# Editing a minibinder against a DUF2147 protein

## The starting design

The starting design was a helical minibinder of 90 residues, set against the strands and loops of a DUF2147 domain-containing protein from the Rhizobium/Agrobacterium group.

Target sequence: MTIRSVFATVFISIASAASGADTVVGTWKTENGETSAIQPCGSNYCIVAKSGRYAGQQIGFFSRAGDTYTGRLTDPRTKTTYSGRLIVSGNSLKLRGCATRVLCKTQTWTRLN

Starting binder: NEIIEEALKEFLSGNAEKALKKIMKSFKDVVIEEYGVDEKRANRKADEILKKYRRKQNKLAKKGDEKGMRKAFKELVEEAEEVIKELAAQ

The two are predicted to dock like this:
């Protein structure tokens, strides 16, 4: 008594438990028209210039804190570092870099992907 | 501190009123957005800091005291810094 059943195994559509990358991750257009990437960097996030004179240089290092990212920004021209904060809102990224608690500059970057 | 001296150089080499406006806007943005201070209170504190600076500025400009002007600007920045530092400690 031999029963041969060919069950087509319904393929498991397991959505990966790892969701996609954090929304900060991607390629961004800077205010001066250059391109920078934000990418995972261990358990944190790195900003790397992708175009212009300083292409290939890391210009930021950030950890996530709730809805924001805090860390350091580096001006590749002067090597000066600033305390930094990033806020992602859809396709818009606000960056605030501070030399002191009050001497800050804010930029807005737009997502390219 | 060295960073404040760099900011002072930019302030003195450019439009002083424009630089002052940028600093006071930065102060308000930080206290509102990062520390949750309501806009009326942030404006009131910024006005207090600015008014104190304006009194010094008027006197020092009349005398042509460049060193005193630099010191007054540095003191404005330091006062704004202390307000934010106090908020951070709460």
């Amino acid at each position: 008594m031999t029963i041969r059943s060919v069950f087509a195994t319904v393929f498991i559509s397991i959505a990966s438990a790892a969701s996609g990358a954090d929304t900060v991750v991607g390629t961004w257009k800077t205010e001066n028209g250059e391109t920078s990437a934000i990418q995972p960097c261990g358990s944190n996030y790195c900003i790397v210039a992708k175009s212009g004179r300083y292409a290939g240089q890391q210009i930021g290092f950030f950890s996530r804190a709730g809805d924001t990212y805090t860390g350091r920004l580096t001006d590749p021209r002067t090597k000066t570092t600033y305390s930094g904060r990033l806020i992602v809102s859809g396709n818009s990224l606000k960056l605030r870099g501070c030399a002191t608690r009050v001497l800050c500059k804010t930029q807005t970057w737009t997502r390219l992907n | 501190n060295e960073i404040i001296e760099e900011a002072l150089k930019e302030f003195l080499s450019g439009n002083a009123e424009k630089a002052l406006k940028k600093i006071m806007k930065s102060f308000k943005d930080v206290v509102i957005e990062e520390y949750g201070v309501d806009e009326k209170r942030a404006n009131r504190k910024a006005d207090e800091i600015l008014k104190k600076y304006r009194r010094k500025q008027n006197k020092l400009a009349k005398k042509g005291d460049e060193k005193g002007m630099r010191k007054a600007f540095k003191e404005l920045v330091e006062e704004a810094e202390e307000v934010i530092k106090e908020l951070a400690a709460q």

All structures and outcomes here were predicted by computation, and none was checked by experiment.

The binder gathered around the target stretch from A99 to L103, touching it with I3 from helix 1, with I23, S26 and F27 from helix 2, and with A80, E81, I84 and K85 from helix 4. Farther along helix 2, E33 formed a salt bridge with target R96, and E34 paired with target R85 and R96. Each variant was built from the working design, meaning the best one so far.

## E33->Q and V77->I

The predicted call for E33->Q with V77->I was much weaker binding. No reliable pose emerged, and the starting design stayed. E33->Q removed the charge facing target R96, while V77->I added bulk where helix 4 grazed target V102 and L103. Either could have been responsible.

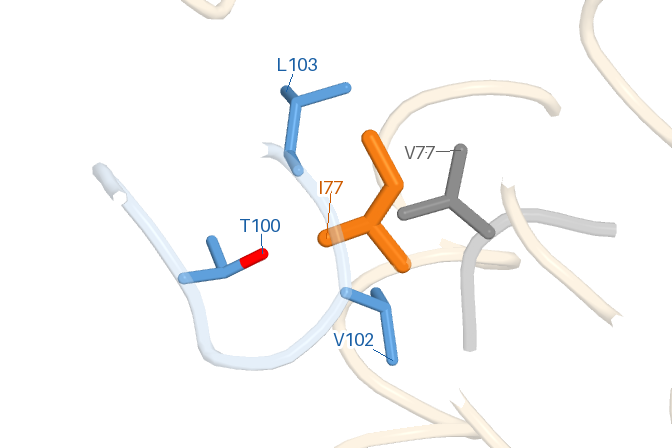
V77->I beside target T100, V102 and L103, with the old side chain gray, the new one orange and target residues blue. Only one of the repeated predictions is pictured each time, with dashes for its possible hydrogen bonds; a bond that most other predictions lack is treated as absent in the text.

## Y35->Q and E81->Y

With Y35->Q and E81->Y, the binder was expected to bind far less tightly. It could not be placed with confidence, and both edits were dropped. Y35 in helix 2 had made no consistent contact, but E81 had hydrogen-bonded to target T100 and the R101 backbone, an arrangement a bulky ring may have disrupted.

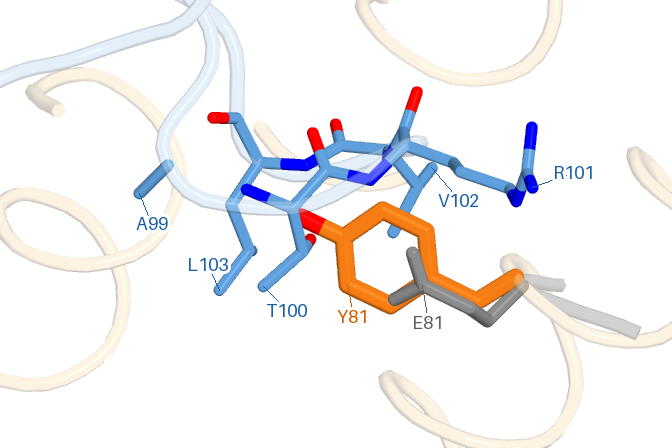
E81->Y overlaid on the earlier design's pose, near target T100, R101 and V102.

## N1->S and S26->D

Judged against the working design, the variant with N1->S and S26->D had a firmer predicted hold. S26 had hydrogen-bonded to the backbone of target V102. D26 instead bonded to the backbone of target L103 and C104 and nestled against V102 through C104, plausibly because a short carboxylate suits exposed backbone NH groups.

At the binder's tip, S1 brushed target T80, Y82 and A99, where N1 had made no lasting contact, and I3 gained target Y82 and K105. Some contacts with target T100 and V102 were lost. Both edits were carried forward.

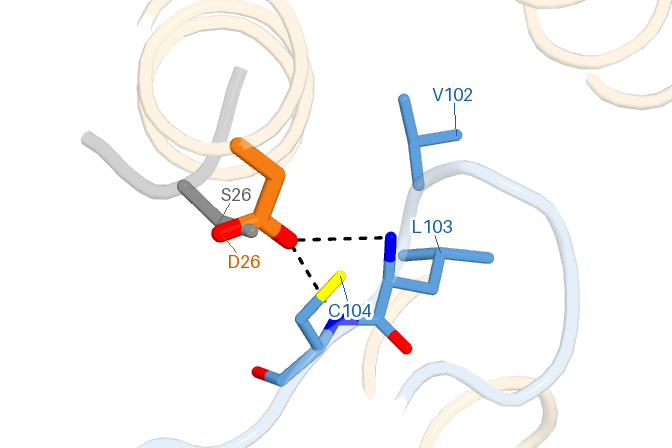
S26->D with target V102, L103 and C104.

## E2->V and D26->E

Modelled with the target, the variant carrying E2->V and D26->E seemed a much weaker binder. It lacked a dependable pose and was discarded. Valine could not keep the salt bridge from E2 in helix 1 to target R77, and the longer glutamate may have overshot the backbone that D26 reached.

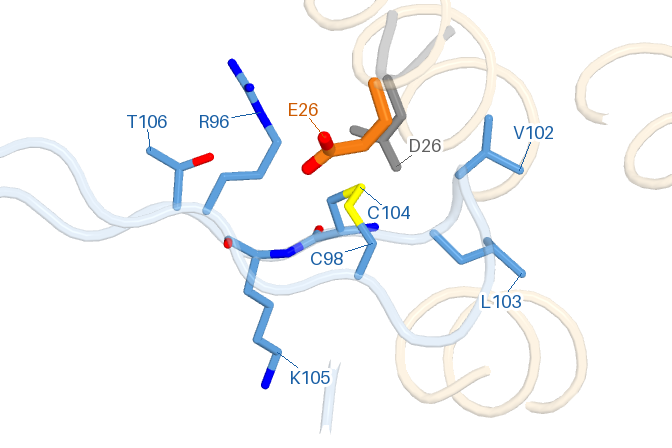
D26->E overlaid on the earlier design's pose, near target R96, V102, L103 and C104.

## E2->Q and I84->W

For E2->Q with I84->W, the prediction was sharply reduced binding. Q2 gave up the bridge to target R77 and lay against target T78, T80 and Y82, while binder position 84 moved from target R101 to V102. The whole pose shifted, and binder K22 lost its hydrogen bond to the target C104 backbone. The missing charge or the large ring may have driven the shift, and neither edit was kept.

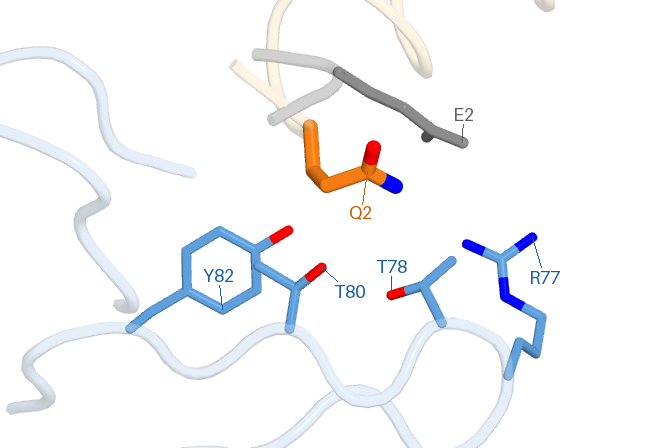
E2->Q with target R77, T78, T80 and Y82.

## E34->K and E81->D

With E34->K and E81->D, binding was expected to be far looser. The variant had no trustworthy pose and was set aside. Lysine put a positive charge where E34 had paired with target R85 and R96, probably inviting repulsion. The shorter aspartate may also have fallen short of target R101.

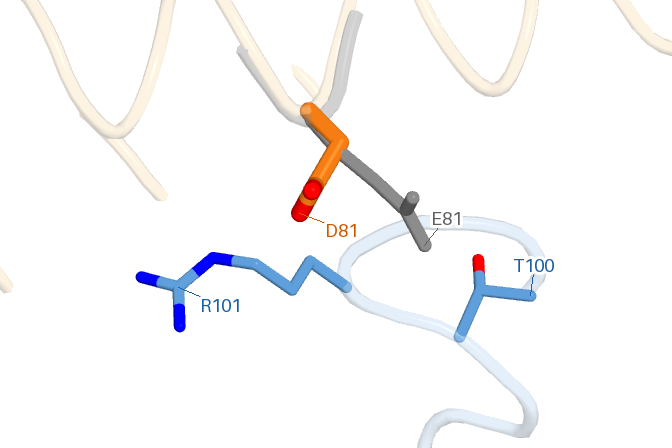
E81->D overlaid on the earlier design's pose, beside target T100 and R101.

## E33->D and E81->Y

Compared with the working design, the variant with E33->D and E81->Y had a much looser predicted grip. No convincing complex formed, and both edits were dropped. D33 kept the charge that had engaged target K94 and R96 but had less reach. Tyrosine at binder position 81 again accompanied a large loss, though it was never tried alone.

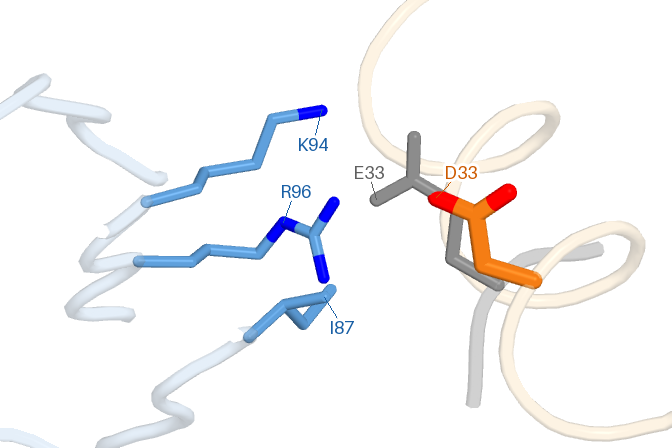
E33->D overlaid on the earlier design's pose, near target I87, K94 and R96.

## D26->N and R41->E

In the model, D26->N with R41->E appeared to make a far weaker binder. Its placement was uncertain, and it was not kept. Asparagine is close to aspartate in size, so the loss suggested that charge mattered beside target L103 and C104. R41 in helix 3 had no regular target contact, but reversing its charge could have acted indirectly.

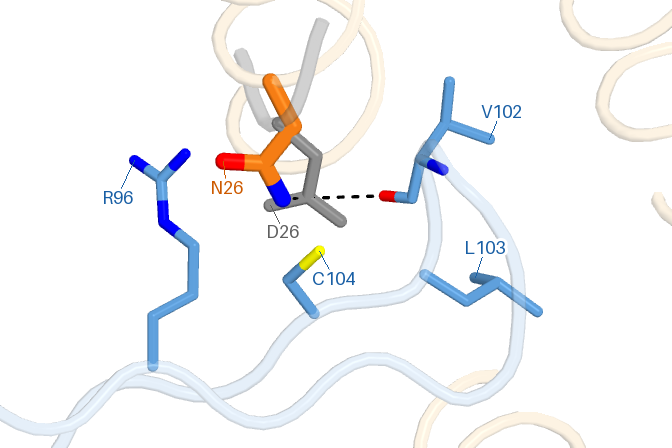
D26->N with target R96, V102, L103 and C104.

## S1->D and I3->L

The computed verdict on S1->D with I3->L was greatly reduced binding. No pose was reliable, and the working design stood. I3 had rested against target Y82, L103 and K105, a patch that leucine's different branching may have fitted poorly. The new charge at the lightly touching tip was another possible cause.

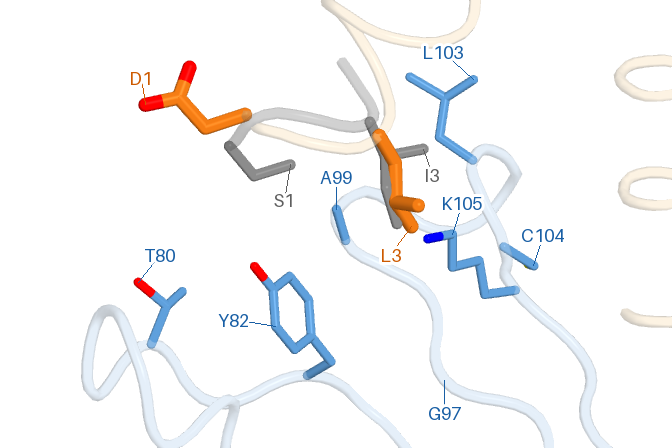
I3->L and S1->D near target T80, Y82, A99, L103 and K105.

## D29->E and V30->T

With D29->E and V30->T, the binder was expected to bind more tightly. Both helix 2 positions had only skimmed the target. E29 now formed salt bridges with target K94 and R96, while T30 hydrogen-bonded to target R96 and the R101 backbone. Extra reach and a new hydroxyl seemed to suit this basic patch, even though binder E33 lost its bridge to target R96 and E34 its bridge to target R85. Both edits joined the working design.

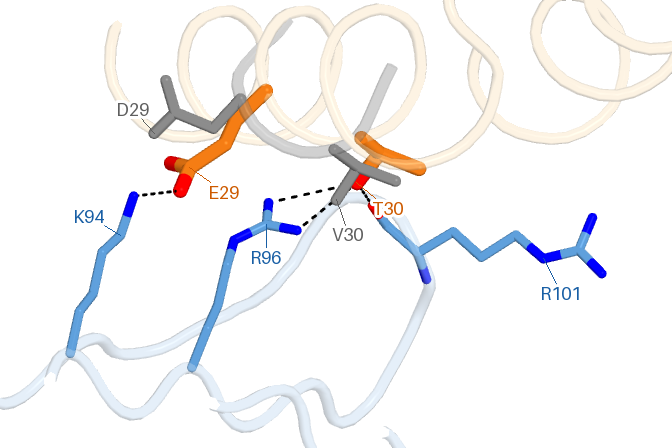
V30->T and D29->E with target K94, R96 and R101.

## V77->M and A80->I

Against the updated working design, V77->M with A80->I gave a far looser modelled hold. V77 had leaned on target T100, whereas M77 merely grazed target V102 and L103. I80 met target V102 just as alanine had. Helix 4 may have had little room for added bulk, and both edits were left behind.

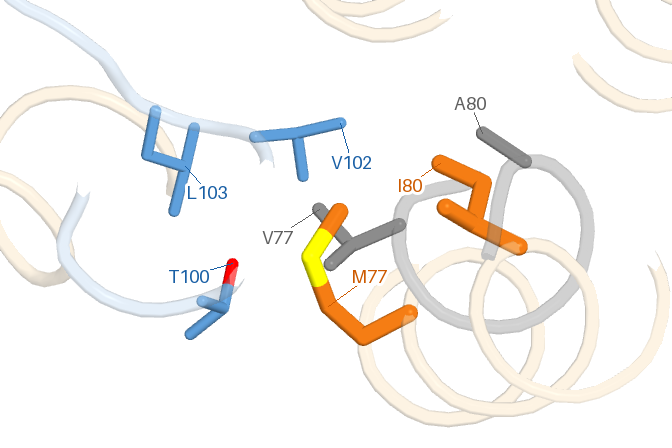
V77->M and A80->I with target T100, V102 and L103.

## Q57->R and K85->D

Modelled in the complex, the variant with Q57->R and K85->D seemed a stronger binder. Binder K85 had by now no stable contact, but D85 formed a salt bridge with target R101, and binder T30 and E81 gained contacts with that same arginine. Position 57 in helix 3 stayed off the interface, making the charge reversal the likelier cause, though it was not isolated. Both edits were retained.

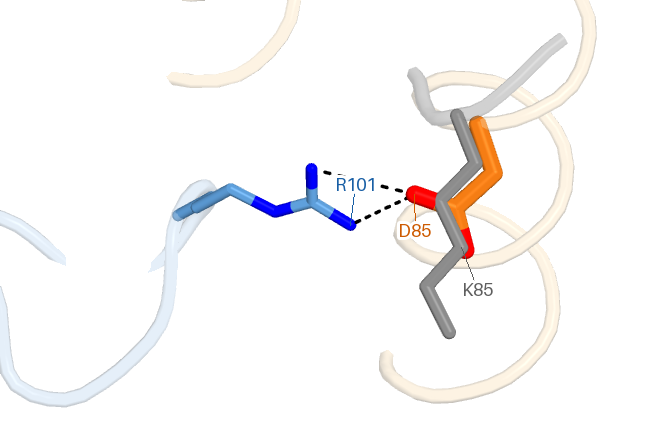
K85->D with target R101.

## I4->V and D26->E

The predicted call for I4->V with D26->E was reduced binding. In helix 1, the smaller V4 kept target L103 but lost A99. E26 preserved the salt bridge that D26 by then made with target R96, yet lost the hydrogen bond to the target C104 backbone, suggesting that length mattered alongside charge. Neither edit was adopted.

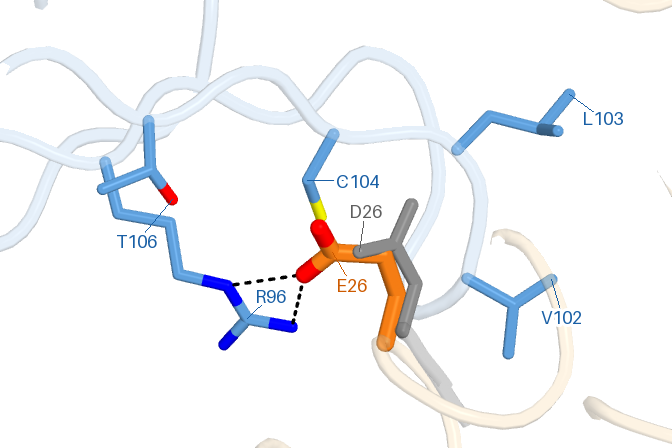
D26->E with target R96, V102, L103 and C104.

## A80->V and E81->Q

With A80->V and E81->Q, the binder was expected to hold much less tightly. V80 still touched target V102. Q81 hydrogen-bonded to target T100 and R101 but lacked glutamate's salt bridge to R101. Lost charge, added bulk or both may have been costly, and the pair was dropped.

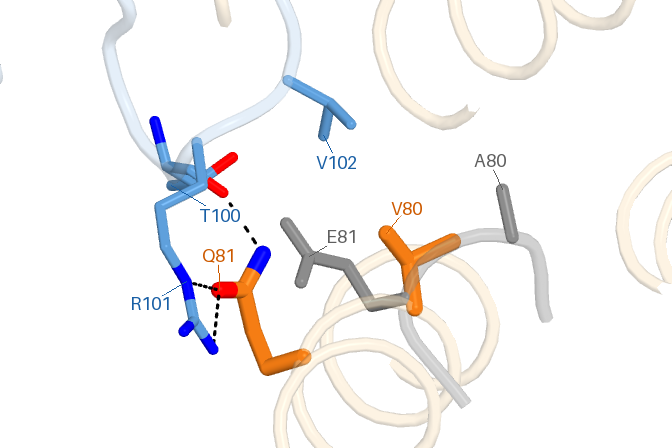
E81->Q and A80->V with target T100, R101 and V102.

## I23->A and D26->S

Judged against the working design, I23->A with D26->S loosened the predicted hold. A23 scarcely reached target V102 and L103, which isoleucine had covered. S26 lost the salt bridge to target R96 and the bond to the C104 backbone. Nearby, binder K22 lost its bond to target C104, and E29 its bridge to target K94. The working design was unchanged.

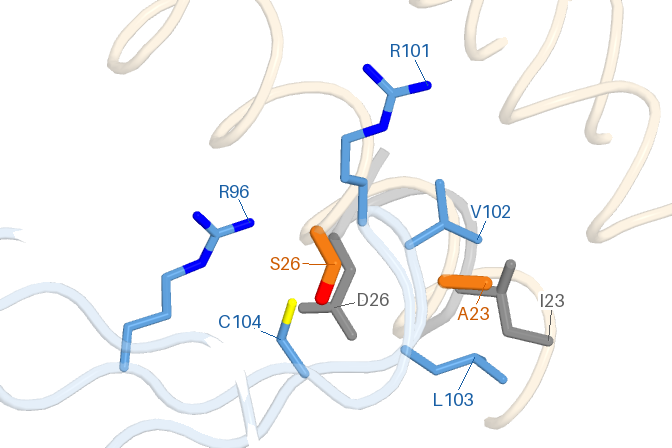
D26->S and I23->A with target R96, V102, L103 and C104.

## D26->S and D47->N

As modelled, the variant with D26->S and D47->N seemed a weaker binder. S26 still lay against target V102 and C104 but no longer bonded to R96 or C104, and the losses at binder K22 and E29 recurred. Position 47 in helix 3 had no steady contact before or after, which pointed toward serine as the cause. Neither edit was kept.

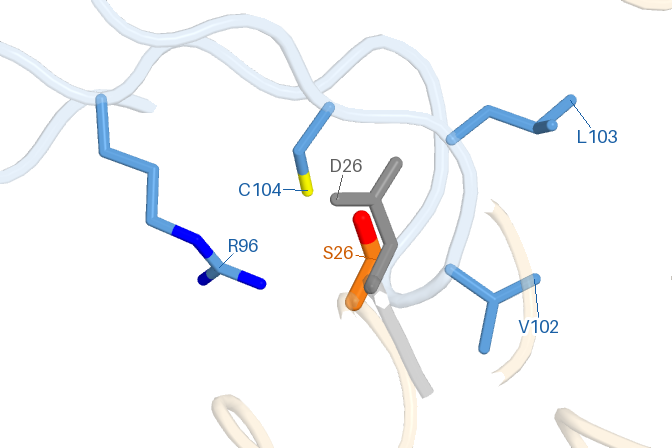
D26->S with target R96, V102, L103 and C104.

## The resulting design

The best design carried N1->S, S26->D, D29->E, V30->T, Q57->R and K85->D. It was predicted to bind far better than the start, with a confidently modelled interface.

Final binder: SEIIEEALKEFLSGNAEKALKKIMKDFKETVIEEYGVDEKRANRKADEILKKYRRKRNKLAKKGDEKGMRKAFKELVEEAEEVIDELAAQ

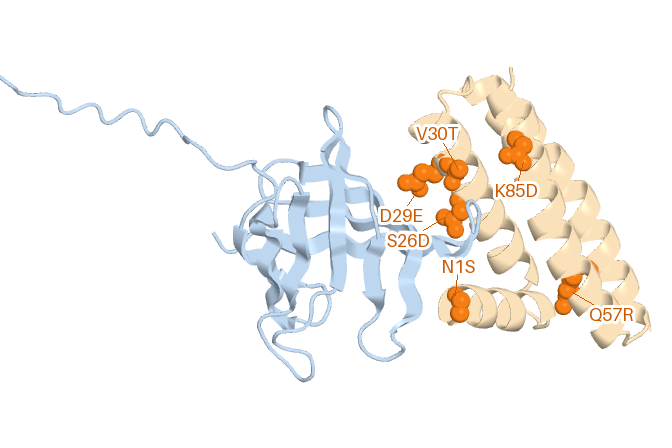
The whole final complex, with the target pale blue, the binder pale orange and side chains that differ from the start as orange spheres.

## What this target wants

The predictions favored acidic side chains around a small hydrophobic center. On binder helix 2, that meant aspartate at 26 for target R96 and the C104 backbone, glutamate at 29 for target K94 and R96, threonine at 30 for target R96 and R101, and glutamate at 34 beside target R85 and R96. Binder E81 and D85 both paired with target R101, and binder E2 with target R77. The nonpolar contact came from binder I3, I4, I23, F27, V77 and A80, mostly around target A99 to L103.

Because edits came in pairs, the lessons for single positions remain inferences. The predictions disfavored lengthening or neutralizing binder D26, replacing E81, removing or reversing the interface acids, trimming or reshaping the isoleucines at 3, 4 and 23, and adding bulk at 77, 80 or 84.